# Fitting a Minibinder to a Bacterial Rieske Domain Protein

A tyrosine sits beside a proline in a surface loop of our target, a bacterial Rieske domain-containing protein. From there the site extends across strands that mix nonpolar and charged side chains. What should a 71-residue minibinder offer such a surface? The structures and outcomes here are computational predictions, and real binding may differ.

Target sequence: MLTCPQHGWSEFRLENTSRYSLSYLDDIAFEWLEQAIHGLENLYPFCVKGNLEPDRFLCVVSHWHCHIIIENDDRCPLDKDEIIHEFSDTNMLDFCRYLYEDISKNINEWASFVSYNNENTEVKFQELTNLLEKLRLLIISKEEYFGKGRGFT

Starting binder: RVLRSPDGREYYSVFRLDGKWRVFMFSWAGGLQPNPRAPVFVTDDPDEIYEYLEPDDETRADLQEIIDAQQ

A model of the two together, with the target as the first chain:
Amino acid sequence: MLTCPQHGWSEFRLENTSRYSLSYLDDIAFEWLEQAIHGLENLYPFCVKGNLEPDRFLCVVSHWHCHIIIENDDRCPLDKDEIIHEFSDTNMLDFCRYLYEDISKNINEWASFVSYNNENTEVKFQELTNLLEKLRLLIISKEEYFGKGRGFT
Amino acid sequence: RVLRSPDGREYYSVFRLDGKWRVFMFSWAGGLQPNPRAPVFVTDDPDEIYEYLEPDDETRADLQEIIDAQQ
């Protein structure tokens, strides 16, 4: 879902979607973990954002699908014909599993992703570790709910 | 699937959980995350969602599909 950060960029992809290069202008690991924790804890849809420079990336994670929205950042309001929409059948639990796996695998690179000064990396590493543990426990606790499938809510 | 607001500044998710209809708003101006962490509208009656969102004709058809898929 998210590649190891390289030179201030990570590639995002879900099954059957385009690839999107997300820049370090957003602290993706922290922001996405916080949204995923809140959404999964409450079983609420949540939203994660990124920066494509210059375009804005949005992914709305619902229980049974994701809705990706790409907008030009230069103008508001936008014509609806200028908006790119993509959909993935990736469910909320699998999105959270991919997020957990991809951040934890490359935790040091994510801790320094938005780096103005490398002296903060140890604090960010500990904060990411705490967020990852919270998400891991929530993934386990919600496995039964998502194992029932669509239409049981 | 989310609905775009008439002015294009917000996206709405219409979602049924525990027998209640909930509307969530995602806004670029509010830093899209983490506000709101709660629904902006909750109702037992899906007809009230139409009054709350005041959709145009195209958005109304999309909203109808979203509601029908969750009943």

Every mutation is in the binder. Each mutant is made from the best design so far, the incumbent, and compared with it.

## Mutant 1

Problem: What happens when two loop residues of the starting binder change, Arg1 to Met and Ala38 to Glu?

Solution: Predicted binding is improved, and this mutant becomes the incumbent. Met1 keeps the backbone hydrogen bond to target His65. Glu38 hydrogen-bonds to target His38, where alanine had no lasting partner. Binder Gln33 and Asn35 also gain contacts, while Trp28 trades target Glu71 for Lys49. The glutamate's bond plausibly helps, but the paired mutations cannot be credited separately.

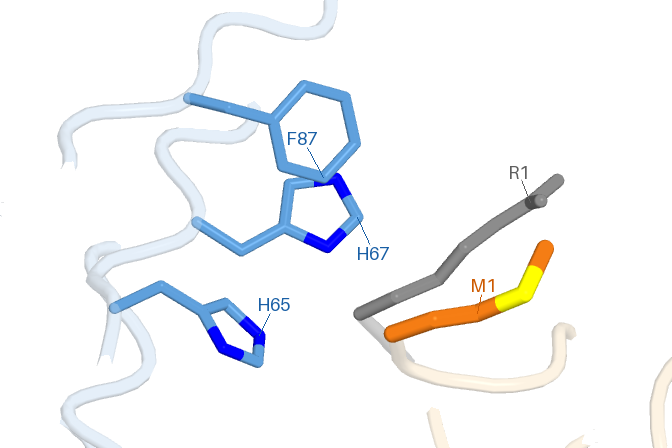
Arg1 to Met, with the old side chain in gray, the new one in orange, and target His65, His67 and Phe87 in blue. Here and below, any dashes link polar atoms that lie close in one sampled model; a bond that most other predictions lack is treated as absent in the text.

## Mutant 2

Problem: How does the binder respond to Ser13 to Leu in the first strand and Arg37 to Tyr in a loop?

Solution: The pair is predicted to be deleterious. Leu13 rests against target Pro45, which serine only grazed, and Tyr37 preserves arginine's contacts with target Gln35 and His38. However, binder Gln33 and Asn35 lose their backbone hydrogen bonds to the target. Disturbing that loop may cost more than the added packing returns.

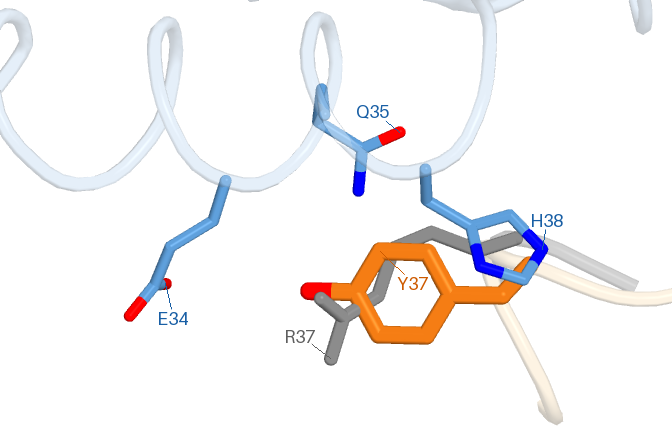
Arg37 to Tyr beside target Glu34, Gln35 and His38.

## Mutant 3

Problem: What follows from Arg22 to Val in the second strand and Trp28 to Tyr in a loop?

Solution: Predicted binding is essentially unchanged, so the incumbent stays. Val22 gives up arginine's contact with target Tyr44. Tyr28 lies against target Lys49, Arg56 and Leu58 as tryptophan did, and adds hydrogen bonds to Asp26, Asn51 and, through its backbone, Lys49. The gain and loss may cancel, or both may be small.

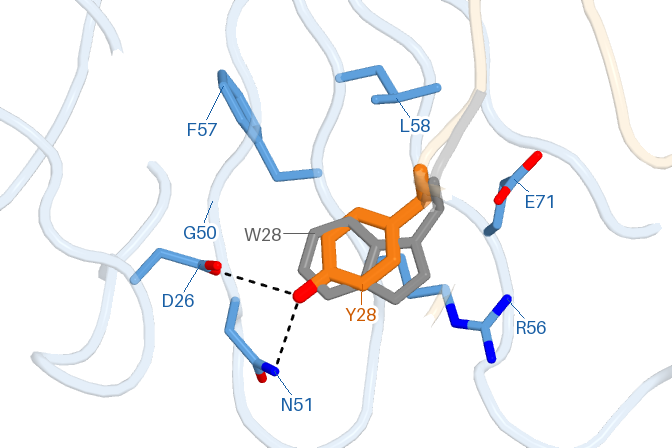
Trp28 to Tyr among target Asp26, Asn51, Arg56 and Leu58.

## Mutant 4

Problem: Take Phe26 to Leu, in the second strand. What does exchanging one hydrophobic side chain for another do?

Solution: Predicted binding is sharply reduced. The phenylalanine ring spans target Phe46, Cys47 and Val60. Leucine no longer reaches Phe46, and binder Tyr11 comes away from target Leu58. Since this mutation stands alone, we can infer that hydrophobicity is not enough here: the ring's breadth and flatness probably matter.

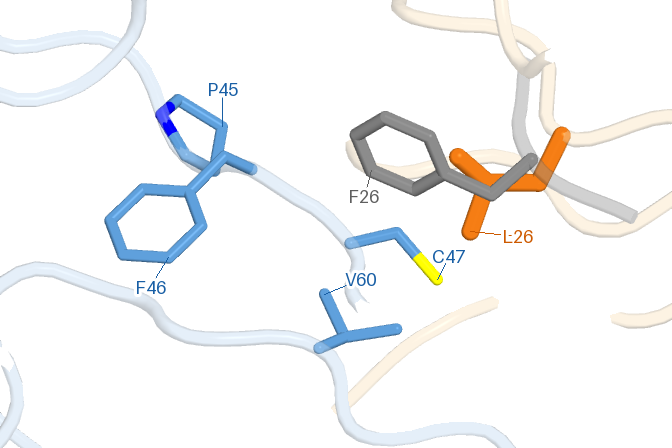
Phe26 to Leu against target Pro45, Phe46, Cys47 and Val60.

## Mutant 5

Problem: What about the neighbouring loop mutations Leu32 to Ser and Gln33 to Asn?

Solution: They are predicted to be neutral and are not kept. Residue 32 only skims the target in either form. Asn33 retains the hydrogen bond to target Lys49, reasonably enough, since it uses the binder's backbone. Binder Trp28 loses contact with target Leu58 at no evident net cost.

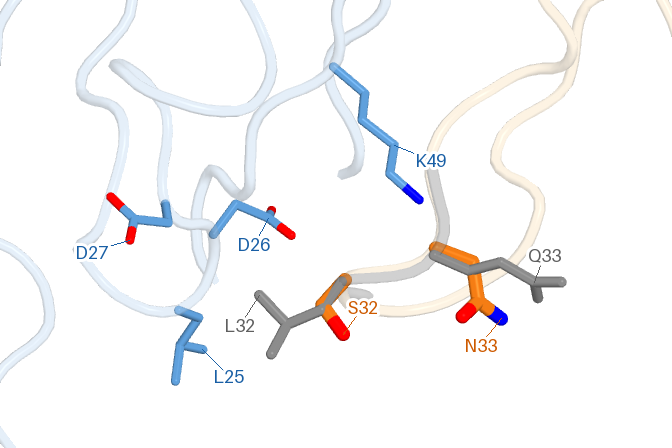
Leu32 to Ser and Gln33 to Asn near target Asp26 and Lys49.

## Mutant 6

Problem: Where do Ser13 to Ile, in the first strand, and Pro34 to Tyr, in a loop, leave us?

Solution: Predicted binding is reduced. Ile13 gains nonpolar contact with target Pro45 and Val60. Tyr34 finds no stable partner, whereas proline brushed target Glu31, Gln35 and Lys49, and binder Gln33 loses its backbone bond to Lys49. Removing a rigid proline may loosen the loop. Yet mutant 2 also enlarges Ser13 and loses that bond, so either position could be responsible.

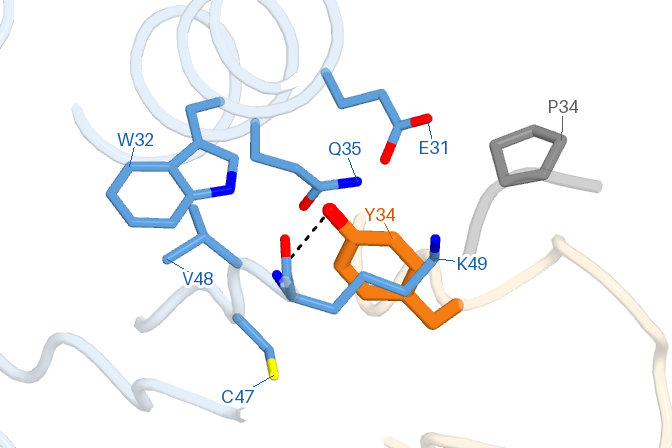
Pro34 to Tyr near target Glu31, Gln35 and Lys49, with the old binder overlaid on the new pose.

## Mutant 7

Problem: What should we expect from Phe26 to Gly in the second strand with Asn35 to Glu in a loop?

Solution: The combination is predicted to be strongly deleterious, and the binder adopts a different pose. Glycine has no side chain to cover target Phe46, Cys47 and Val60. Glu35 loses asparagine's backbone bond to target Gln35 and its contact with Cys47. Mutant 4 makes the missing ring a likely cause, though the glutamate may contribute.

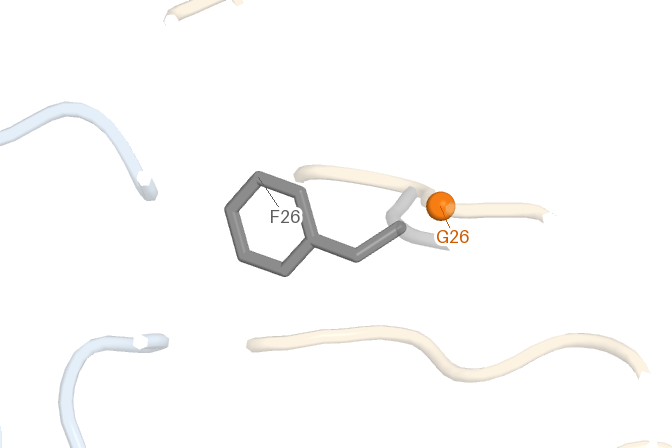
Phe26 to Gly, with the old binder overlaid on the new pose and no target residue near enough to draw.

## Mutant 8

Problem: How does Tyr11 to Lys, in the first strand, fare?

Solution: Predicted binding is reduced. Tyrosine lies across target Leu58, Ile69 and Glu71 and hydrogen-bonds to the last. Lysine keeps the nonpolar contacts and forms a salt bridge with Glu71. Meanwhile, binder Arg4 releases target Leu78 and Ile83, and binder Arg9 approaches the similarly charged target Arg56. These secondary changes may outweigh an attractive ion pair.

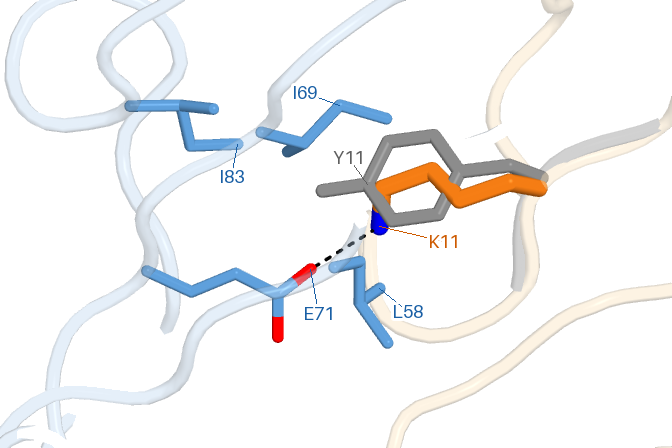
Tyr11 to Lys beside target Leu58, Ile69, Glu71 and Ile83.

## Mutant 9

Problem: Now replace two strand aromatics, Tyr11 to Asp and Phe24 to Val. What results?

Solution: Predicted binding is about unchanged, and the incumbent remains. Asp11 surrenders most of tyrosine's contacts, while Val24 leaves target Tyr44 and scarcely reaches Pro45. The binder shifts, however: its Met1 meets target Phe87, and its Arg4 exchanges its former partners for target Ile69 and a salt bridge with Glu71. This rearrangement may compensate, so we cannot conclude that the rings contribute nothing.

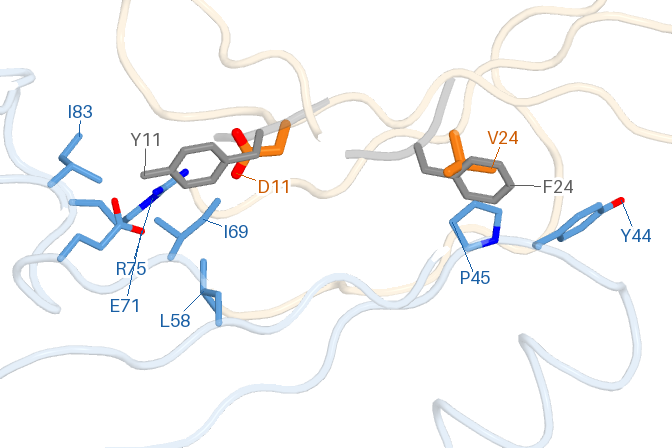
Tyr11 to Asp and Phe24 to Val, with target Tyr44, Pro45, Ile69, Glu71 and Arg75.

## Mutant 10

Problem: What does the loop mutation Trp28 to Phe do?

Solution: It is predicted to be neutral and is not retained. The smaller ring keeps target Arg56 and Leu58, leaves Lys49, and picks up Phe57, Ile69 and Glu71, while binder Tyr11 loses Leu58. This patch seems to accommodate a ring in more than one way.

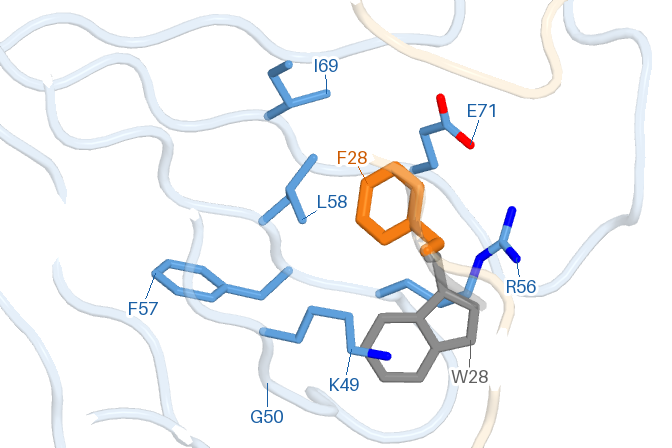
Trp28 to Phe among target Lys49, Arg56, Phe57, Leu58, Ile69 and Glu71.

## Mutant 11

Problem: Arg9 to Ile removes a loop charge. With what effect?

Solution: Predicted binding is effectively unchanged, and Arg9 stays. In the incumbent it makes only glancing contact with target Cys76, and isoleucine makes none that persists. There is apparently little here to lose.

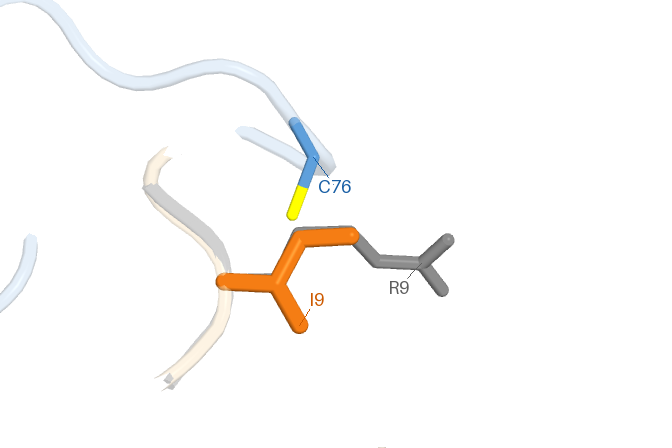
Arg9 to Ile near target Cys76.

## Mutant 12

Problem: What comes of Phe15 to Leu and Leu17 to Gln, both in the first strand?

Solution: The pair is predicted to be beneficial, and both mutations enter the incumbent. Leu15 keeps target Pro45 and exchanges His63 for Tyr44. Gln17 still leans on Tyr44 and adds hydrogen bonds to the target backbone at Asn42 and Leu43, something leucine's side chain cannot do. Binder Ser13 and Phe26 settle against Pro45, although Arg37 loses its backbone bond to target His38. A closer fit around this target loop plausibly explains the joint gain.

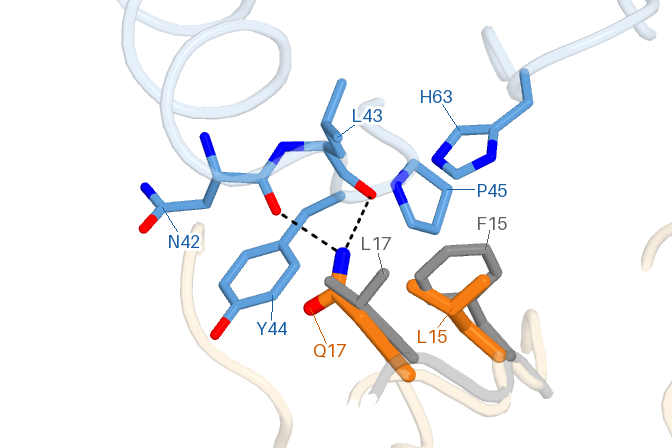
Phe15 to Leu and Leu17 to Gln around target Asn42, Leu43, Tyr44, Pro45 and His63.

## Mutant 13

Problem: Glu58 to Lys reverses a charge in the second helix. What is the consequence?

Solution: The reversal is predicted to be neutral, and Glu58 is retained. Its salt bridge with target Lys80 disappears in the mutant, and lysine finds no replacement. Ion pairs compete with water, which may explain why this one seems worth little.

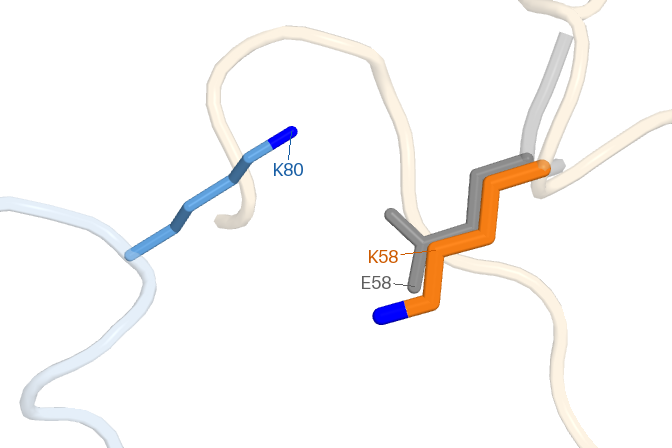
Glu58 to Lys with target Lys80.

## Mutant 14

Problem: What if we enlarge a loop residue, Ala29 to Tyr?

Solution: Predicted binding is about unchanged, so alanine stays. It has no regular target contact, and tyrosine merely grazes target Arg56, Asp74 and Leu78. The added ring probably buries too little surface to matter.

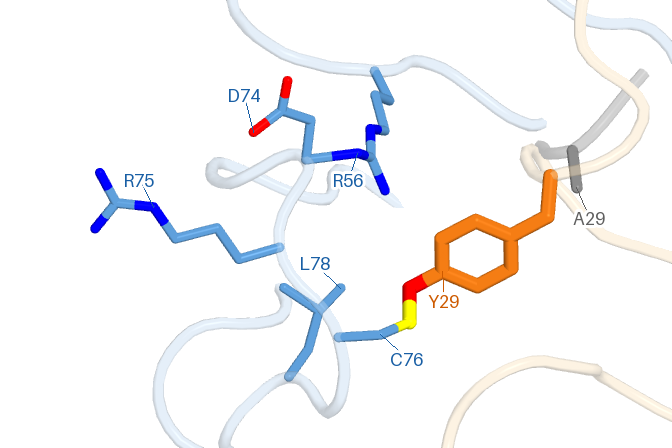
Ala29 to Tyr near target Arg56, Asp74 and Leu78.

## Mutant 15

Problem: How does the strand reversion Leu15 to Phe combine with Ser27 to Glu in a loop?

Solution: Together they are predicted to be deleterious. Phe15 returns from target Tyr44 to His63, while residue 27 remains marginal to Leu58. Binder Phe26 loses target Pro45 and Met1 loses its bond to His65, although Trp28 and Ala29 gain hydrogen bonds. This fits a preference for leucine at position 15, but the new glutamate prevents a clean test.

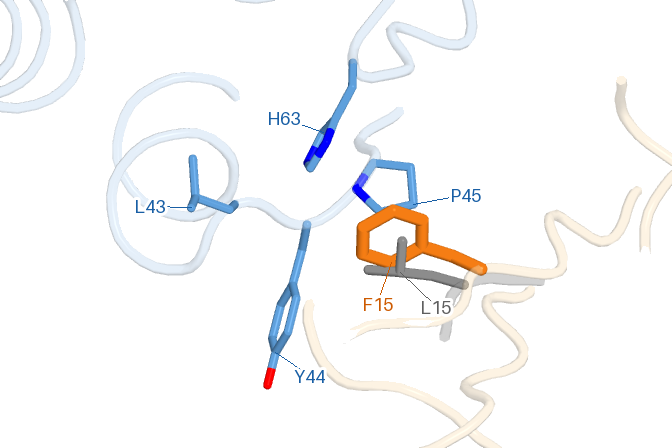
Leu15 to Phe beside target Leu43, Tyr44, Pro45 and His63.

## Mutant 16

Problem: Consider Tyr11 to Phe and Phe26 to Val, in the first and second strands. What do you expect?

Solution: Predicted binding is greatly reduced. Lacking the hydroxyl, Phe11 cannot hydrogen-bond to target Glu71, and it now contacts Ile69 and Ile83. Val26 keeps target Val60 but loses Pro45, Phe46 and Cys47. Binder Trp28 also sheds contacts. Shrinking residue 26 is again the likely main cause, with position 11's share unresolved.

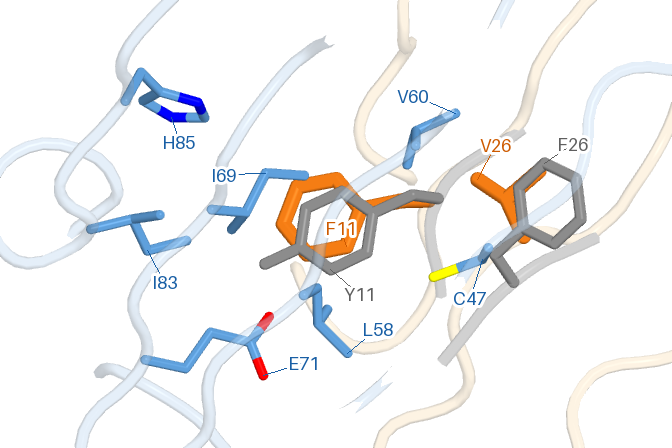
Tyr11 to Phe and Phe26 to Val, with target Cys47, Val60, Ile69, Glu71 and Ile83.

## Mutant 17

Problem: What happens in the loop with Trp28 to Leu?

Solution: The mutation is predicted to be neutral, and tryptophan stays. In this incumbent it touches target Lys49, Gly50, Asn51 and Arg56. Leucine keeps Arg56 and turns to Phe57, Leu58 and Glu71. Unlike position 26, this position apparently has no need of an aromatic ring.

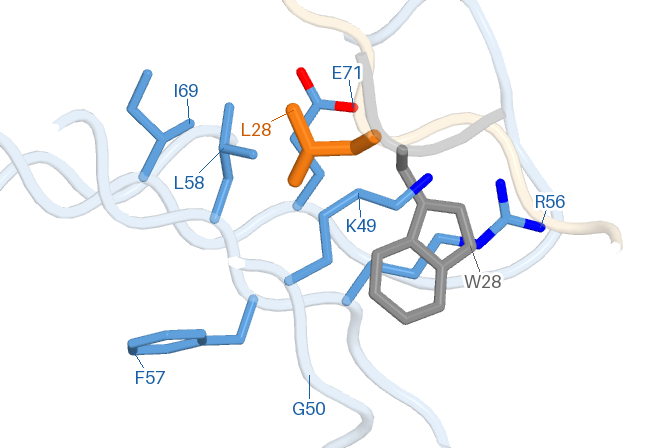
Trp28 to Leu among target Lys49, Gly50, Arg56, Phe57, Leu58 and Glu71.

## Mutant 18

Problem: How does Val2 to Ala, in the amino-terminal loop, affect the design?

Solution: Predicted binding is improved, and Ala2 joins the incumbent. Valine sits against target Val60 and His67. Alanine keeps Val60 and replaces the packing against His67 with a backbone hydrogen bond. A smaller, unbranched side chain may let the main chain approach the target strand more favorably.

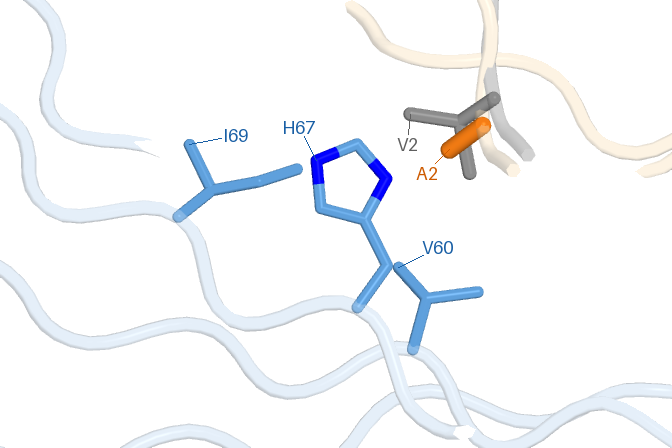
Val2 to Ala beside target Val60, His67 and Ile69.

## Mutant 19

Problem: What do the loop mutations Arg4 to Tyr and Gly8 to Val bring?

Solution: They are predicted to be deleterious. Tyr4 keeps target Ile83 and reaches Lys80, but loses arginine's hydrogen bond to the Leu78 backbone. Residue 8 has no persistent target contact in either form, though valine could restrict a turn that glycine permits. Binder Arg9 also nears target Arg56. The lost bond, loop strain or charge repulsion could each contribute.

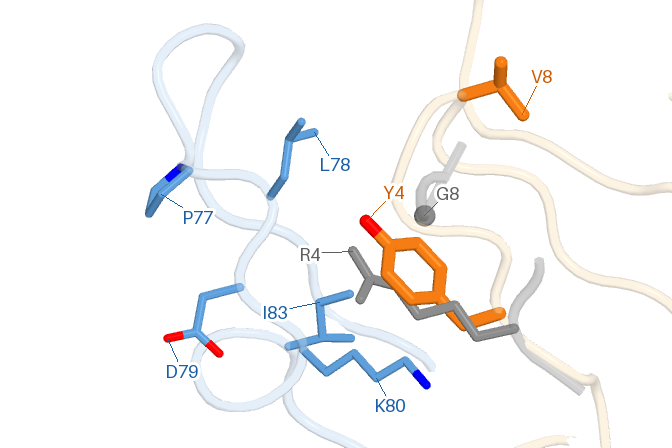
Arg4 to Tyr and Gly8 to Val, with target Leu78, Lys80 and Ile83.

## What this target wants

Mutant 18 is the best design overall, with a confidently modelled interface and greatly improved predicted binding over the start. It carries Arg1 to Met, Val2 to Ala, Phe15 to Leu, Leu17 to Gln and Ala38 to Glu.

Final binder: MALRSPDGREYYSVLRQDGKWRVFMFSWAGGLQPNPREPVFVTDDPDEIYEYLEPDDETRADLQEIIDAQQ

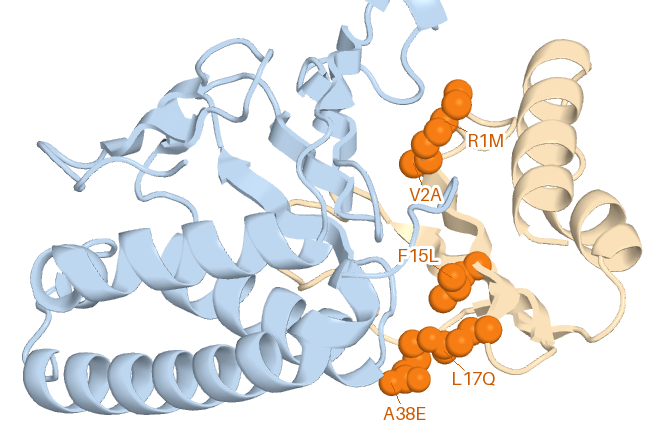
The final complex, with the target in pale blue, the binder in pale orange, and side chains that differ from the start as orange spheres.

Above all, the predictions favor phenylalanine at binder position 26, covering target Pro45, Phe46, Cys47 and Val60. Every mutant with a smaller residue there fares much worse. Around target Tyr44 and Pro45, they favor Leu15 and Gln17 together, combining nonpolar packing with hydrogen bonds to the target backbone.

They also favor a small residue at binder position 2, bonding through its backbone to target His67, and Met1 together with Glu38, whose carboxylate suits target His38. Binder Tyr11 matches the mixed surface of target Leu58, Ile69 and Glu71, although a shifted pose can manage without it. Position 28 accepts several bulky side chains, and positions 9, 29 and 58 appear indifferent to the changes tried.

The predictions discourage lysine at position 11. More tentatively, because the evidence comes from paired mutations, they discourage enlarging Ser13, disturbing the backbone bonds around Gln33 and Asn35, and replacing Arg4 and Gly8 together. A new contact needs to be weighed against whatever it displaces elsewhere.